Antibody edits against a Jatrophihabitans helix-turn-helix protein

The surface this antibody Fv covers on its target, a helix-turn-helix protein from Jatrophihabitans, spans several helices and two arginine-rich loops. All structures and effects on binding here come from computation, with no experiment behind them.

Target sequence: MQMRVRDLAALTAYVRLLGVSQRRLAGDAGVGHATVNHLLSGRRRHCSAETAAAIERALGCPSGLFFEPVDPVEARVLATRRVTR

Starting design: VH: EVQLVESGGGLVQPGGSLRLSCAASGYDISDYTLHWVRQAPGKGLEWVGYNFADYDVSNYNEKFKGRFTISSDKSKNTAYLQMNSLRAEDTAVYYCSRENEDDAFDYWGQGTLVTVSS VL: DIQMTQSPSSLSASVGDRVTITCRASQAIDDSLAWYQQKPGKAPKLLIYSASSLQTGVPSRFSGSGSGTDFTLTISSLQPEDFATYYCQEGYGVEITFGQGTKVEIK

Folding the sequences together gives this model.
């Protein structure tokens, strides 16, 4: 299942409030630094459900707060593109 | 078939302005970040910046901030590079390229030449 | 800013030779590195992404290795169509940096 950032401004504001660096967040989530950086900088909006869950867990927020499922049609299009991170 | 076609290059005087276009086909520019990369004659590749049409977010190589603006028009499936206050050292072939889901540039246009000369 | 240092700047080789090109990052960039091939008058072509993954349609004689700061592109048996300039590119953060390029010429 593919996920997308609900609201980039909300996500970046929350990370800023916590004062956690992107490198630390990536380490805590077990994901690559580039993945975290690109999601938070708005260079990329989509990720795997595993990545979304890992980031939310590392942020200590409720599941689904910052990431939402993409609709079935959009998910089919994204799945053909091979999301790796 | 994904294609990117740059246009708008040409001869311009120092201090002038020029807008380049990158027309995309075979995919929706809202789905992927689009980058501008330039190459001066006989030189290497230099990243200019990107736009992500979904968020309408742009970021730039610090070298170009204030002079270059990258934007897009989703309805035309086209990205733009507005270049102002052009200098001789901006003479280059300008490419647009799509960044794929693996953070690599998998499709490139053919390039458009910008010559800045009196 | 991340600096990418490519070596050598140029090399001469014969068809059938094994060629290696290196790229060094000024700080750790994990595996956030790609390799491109460019022929005169043409756009760059993606060869390798994520340091070691071969792009679809690229011959298996091309391979990439490394992580952190030191990366290598290898051509196991150089072919006539492989005479070109090669660039590494980091995509670790918001900005993108290319190496200065390595020109592979006929000996």
């Amino acid at each position: 299942m593919q996920m997308r950032v609900r609201d980039l401004a909300a996500l970046t504001a929350y990370v800023r409030l916590l004062g956690v660096s992107q490198r630390r967040l990536a380490g805590d989530a077990g994901v690559g630094h580039a993945t975290v950086n690109h999601l938070l900088s708005g260079r990329r909006r989509h990720c795997s459900a595993e990545t979304a869950a890992a980031i939310e867990r590392a942020l200590g927020c409720p599941s689904g707060l910052f990431f939402e499922p993409v609709d079935p049609v959009e998910a089919r299009v994204l799945a053909t593109r091979r999301v790796t991170r | 078939e994904v294609q990117l076609v740059e246009s708008g290059g040409g001869l311009v005087q120092p201090g002038g302005s020029l807008r380049l276009s990158c027309a995309a086909s075979g995919y929706d520019i809202s789905d992927y970040t689009l980058h501008w990369v330039r190459q001066a004659p006989g030189k290497g590749l230099e990243w200019v910046g990107y736009n992500f049409a979904d968020y309408d977010v742009s970021n730039y190589n610090e070298k170009f901030k204030g002079r270059f603006t990258i934007s897009s028009d989703k309805s035309k499936n086209t990205a733009y590079l507005q270049m102002n206050s052009l200098r001789a050292e901006d003479t280059a072939v300008y490419y647009c390229s799509r960044e794929n889901e693996d953070d690599a540039f998998d499709y490139w246009g053919q390039g458009t030449l910008v010559t800045v000369s009196s | 800013d991340i600096q990418m240092t490519q070596s050598p700047s140029s090399l001469s080789a014969s068809v059938g030779d094994r060629v290696t090109i290196t790229c060094r990052a000024s700080q750790a960039i994990d595996d956030s590195l790609a390799w491109y091939q460019q022929k005169p008058g043409k756009a760059p072509k993606l060869l390798i992404y994520s340091a070691s993954s071969l792009q679809t349609g690229v011959p298996s004689r091309f391979s990439g290795s490394g992580s952190g700061t030191d990366f290598t592109l290898t051509i196991s048996s150089l072919q006539p169509e492989d005479f070109a300039t090669y660039y590494c590119q980091e995509g670790y953060g918001v900005e993108i940096t290319f190496g200065q390029g390595t020109k592979v010429e006929i000996k």

Binder residues are marked VH or VL and numbered sequentially along each chain; unmarked residues are the target's. Each candidate is built on and compared with the current lead, initially the starting design.

What does VH N59->L + VL D30->F do? Prediction: the effect is strongly negative. VH N59 only grazes S41, and VL D30 only grazes H33. With both made hydrophobic, the complex cannot be modelled reliably, which such faint contacts do not explain.

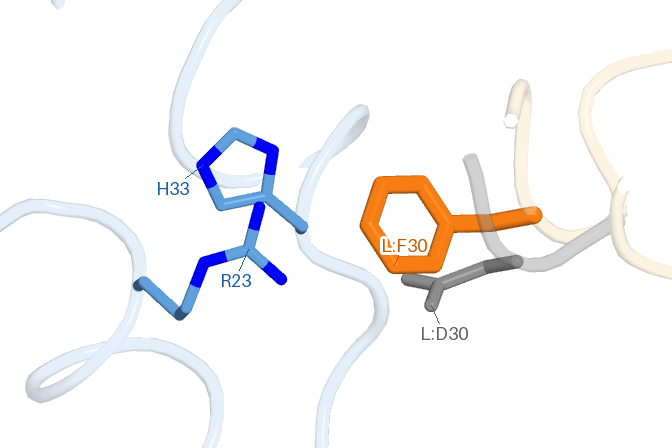
VL D30->F near target R23 and H33, with the old side chain gray, the new one orange and target residues blue. Only one of the repeated predictions is pictured each time, with dashes for its possible hydrogen bonds; a bond that most other predictions lack is treated as absent in the text.

How does VH D54->E + VH E99->S fare? Prediction: a large negative effect. The original acids form salt bridges with R45 and R43, respectively, and the candidate has no dependable binding pose. Removing the charge facing R43 is a plausible cause, though the longer acid at VH 54 may contribute.

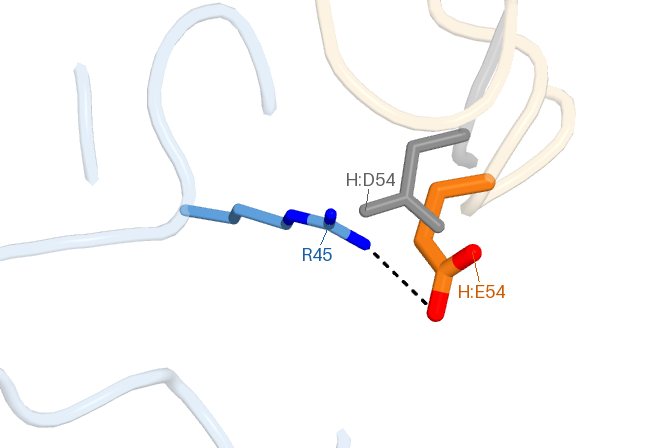
VH D54->E beside target R45.

What follows from VH D31->I + VH E101->D? Prediction: the effect is positive. In CDR-H1, VH 31 trades a salt bridge with R81 for hydrophobic contact with helical V77 and L78. In CDR-H3, the shorter acid leaves R81 and R82, keeps V83, and gains a salt bridge and backbone hydrogen bond with R44. Either change could outweigh the contacts lost, and this becomes the current lead.

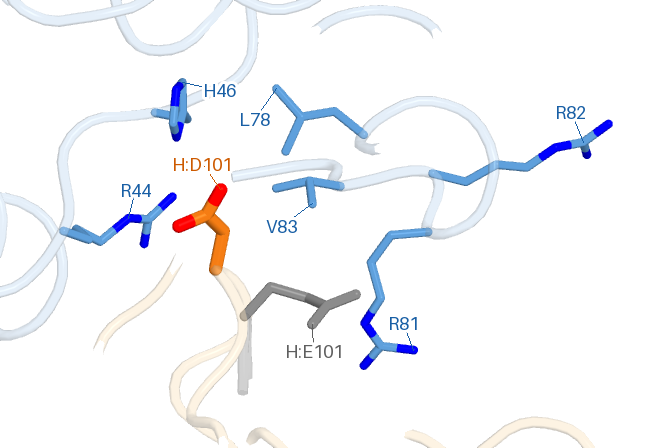
VH E101->D with target R44, R81, R82 and V83.

What about VH Y50->R + VH Y55->Q? Prediction: sharply negative, with no trustworthy pose. In CDR-H2, VH Y50 lies against R43, and VH Y55 covers L8, G42 and R45. Both rings disappear and a positive charge arrives where R43 sits, probably a poor exchange on this basic surface.

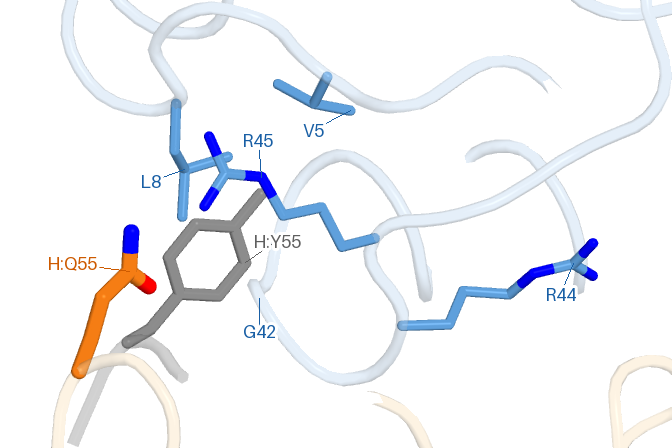
VH Y55->Q, laid onto the earlier design's pose, near target L8, G42 and R45.

Where does VH T33->S + VL G93->N lead? Prediction: to a positive effect. The smaller serine still touches R43 and also hydrogen-bonds to its backbone. In CDR-L3, asparagine keeps glycine's backbone bonds to H38 and R43 while adding a hydrogen bond to H33. VH H35 also meets R43, and VL V94 regains a backbone bond to N37. This fuller polar network likely helps, and both edits are kept.

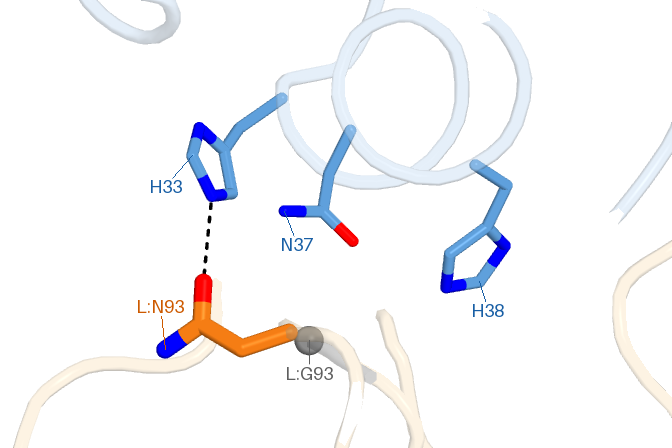
VL G93->N with target H33, N37 and H38.

How does VH D101->H + VL I96->V compare? Prediction: the effect is positive. Histidine gives up the R44 salt bridge but keeps the backbone bond, and rests against R44, H46 and V83. The shorter VL V96 largely withdraws from R43. The ring's broader contact may repay the lost charge, although neither edit is tested alone. This is now the current lead.

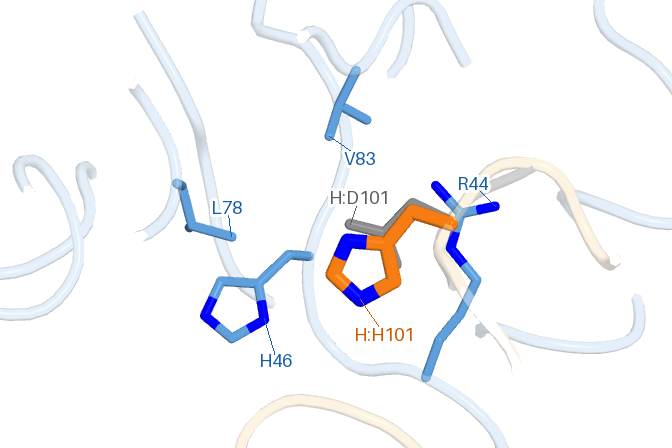
VH D101->H among target R44, H46 and V83.

What happens with VH I31->T + VL D30->H? Prediction: a strongly negative effect. Threonine loses isoleucine's hold on V77 and merely brushes H46, while VL H30 finds no lasting partner. VH H101 also slips off V83. Lost hydrophobic contact is a reasonable explanation.

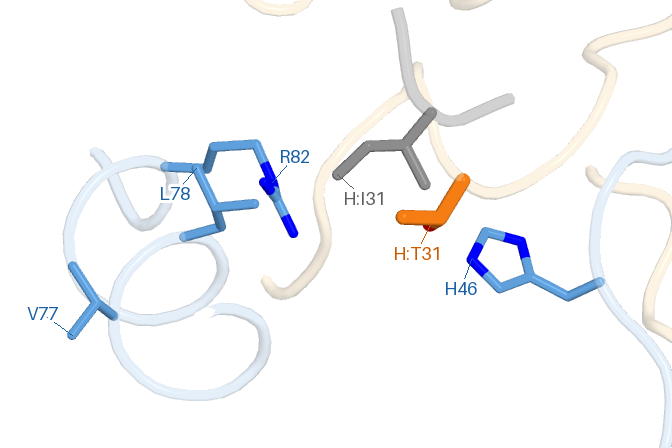
VH I31->T near target H46, V77 and L78.

What comes of VH Y50->F + VH Y55->F? Prediction: the effect is roughly neutral, and the current lead stays. VH F50 still meets R43; VH F55 keeps L8, G42 and R45 and adds V5. The rings apparently matter more than the tyrosine hydroxyls.

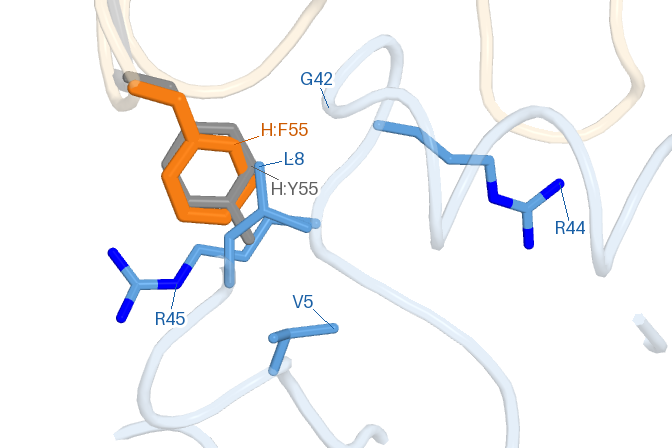
VH Y55->F with target V5, L8, G42 and R45.

And VH H101->D + VL G91->D? Prediction: the effect is negative. VL D91 keeps its backbone bond to H38, presses closer to that residue and gains a salt bridge with R43. VH D101, however, retains only the backbone bond to R44. The new ion pair seems not to replace the ring's contacts with R44, H46 and V83.

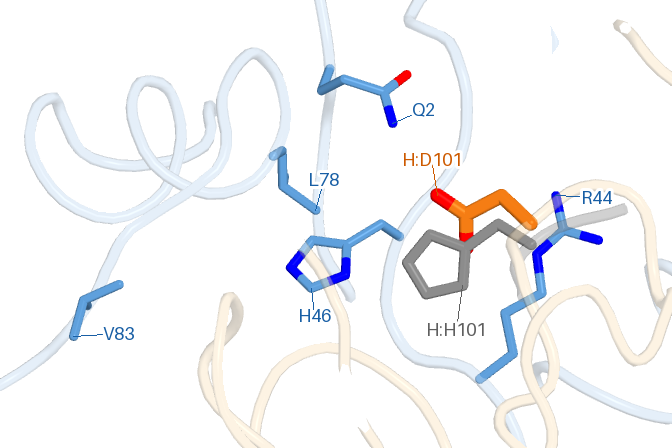
VH H101->D near target R44, H46 and V83.

What results from VH S33->Q + VL S50->D? Prediction: heavily negative. Glutamine keeps serine's contacts with R43, and VL D50 turns a faint touch on R85 into a salt bridge. Yet VL D31 loses its own bridge to R85, VH D103 switches from R44 to R85, and VH H35 leaves R43. The added bulk or charge may be displacing established partners.

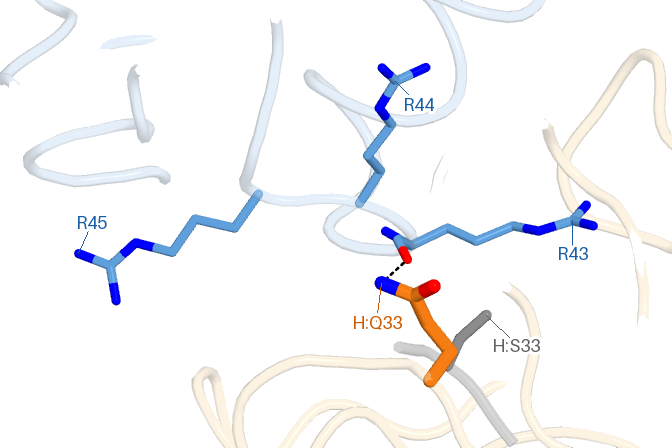
VH S33->Q beside target R43, R44 and R45.

How does VH H35->R + VL Y92->I turn out? Prediction: the negative effect is large. Arginine puts a like charge beside R43, which loses contact with VH S33 and VH F52. VL I92 touches A34 but forfeits tyrosine's hydrogen bond to R23 and contact with H33. Repulsion and the missing ring could both contribute.

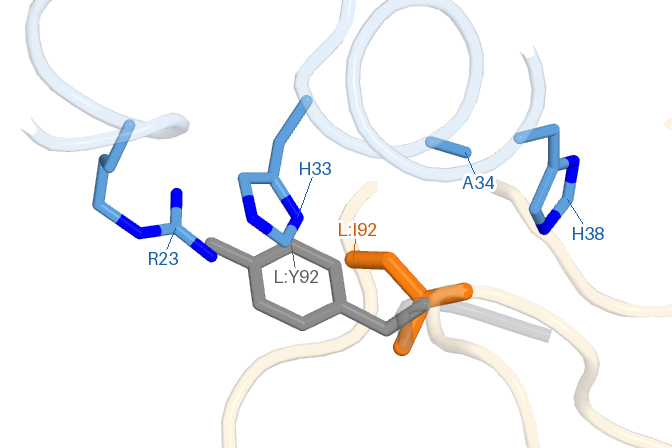
VL Y92->I with target R23, H33 and A34.

What does VH D54->E + VL D30->K bring? Prediction: a strongly negative effect. Glutamate preserves the R45 salt bridge, and lysine only skims G32. Elsewhere, VH S33 loses its hydrogen bond to R43, VH H35 leaves R43, and VH D103 loses its R44 bridge. The longer acid may shift the fit, or lysine may suit this basic target poorly.

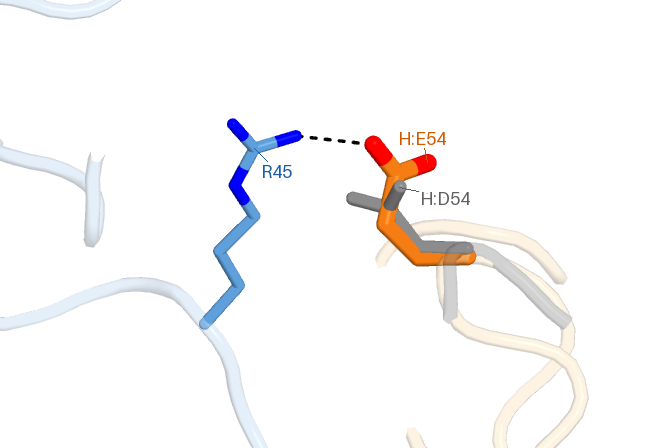
VH D54->E next to target R45.

What is the effect of VH H35->Q + VH V57->N? Prediction: essentially neutral, so neither edit is kept. Asparagine converts valine's light touch on S41 and G42 into hydrogen bonds with their backbones. Meanwhile VH Q35 nearly leaves R43, VH S33 lets go of it, and the VH D103 bridge to R44 disappears. Gains and losses appear to cancel.

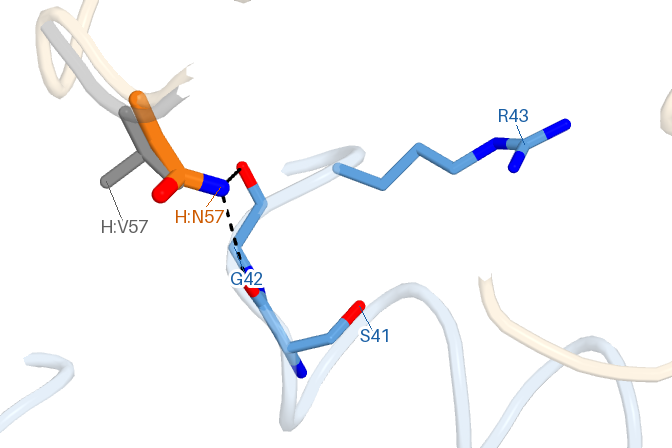
VH V57->N with target S41, G42 and R43.

How about VH H101->T + VL D30->N? Prediction: the effect is negative. Threonine keeps the backbone bond to R44 and contact with V83, but no longer lies against R44 or H46. VL N30, like aspartate, hardly reaches H33. The missing ring is a likely cause, though the lost negative charge may also count.

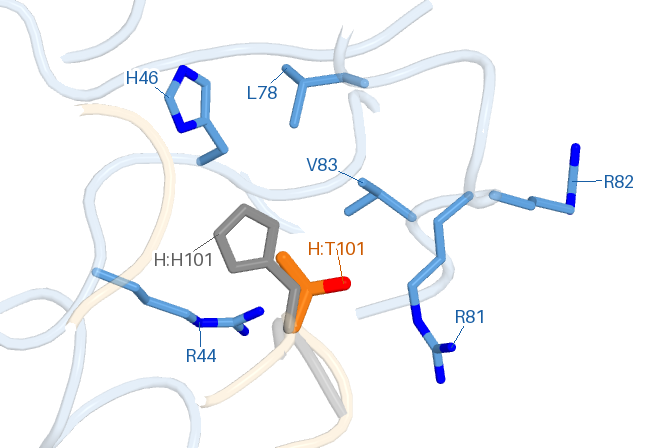
VH H101->T near target R44, H46 and V83.

What does VH F52->L + VH Y55->D produce? Prediction: a steeply negative effect. VH F52 spans the loop from G42 to R45, whereas leucine reaches only R44. VH D55 scarcely meets L8 or R45 and forms no salt bridge. Broad aromatic faces seem to suit this loop better than smaller side chains.

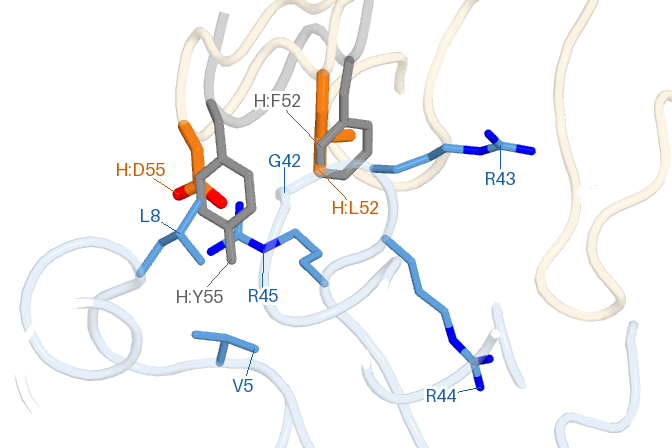
VH F52->L + VH Y55->D with target L8 and G42 through R45.

The best design overall carries VH D31->I + VH T33->S + VH E101->H + VL G93->N + VL I96->V. Its interface is confidently modelled, and its predicted binding is far better than the starting design's.

Final design: VH: EVQLVESGGGLVQPGGSLRLSCAASGYDISIYSLHWVRQAPGKGLEWVGYNFADYDVSNYNEKFKGRFTISSDKSKNTAYLQMNSLRAEDTAVYYCSRENHDDAFDYWGQGTLVTVSS VL: DIQMTQSPSSLSASVGDRVTITCRASQAIDDSLAWYQQKPGKAPKLLIYSASSLQTGVPSRFSGSGSGTDFTLTISSLQPEDFATYYCQEGYNVEVTFGQGTKVEIK

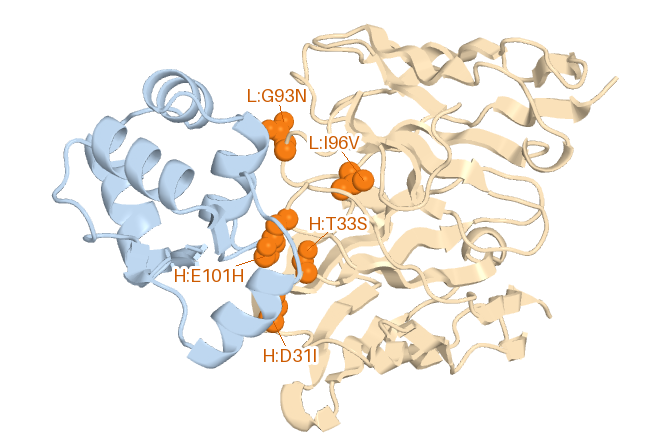
The whole final complex, with the target pale blue, the binder pale orange and side chains that differ from the start as orange spheres.

The predictions favor a binder that encloses the G42 to R45 loop, although the paired edits leave individual contributions uncertain. They favor aromatic rings at VH 50, 52 and 55, a small serine at VH 33, and histidine at VH 101 against R44, H46 and V83. Acids at VH 99, 103 and 54 pair with R43, R44 and R45, respectively. Around this centre, hydrophobic VH I31 meets V77, VL Y92 and VL N93 engage H33, and the CDR-L3 backbone bonds to N37, H38 and R43.

The predictions argue against positive charge near R43, removing the aromatic rings, and adding acids that merely compete for an arginine already paired. Every candidate that changes VH D54 or VL D30 also fares worse, so both aspartates are safer kept.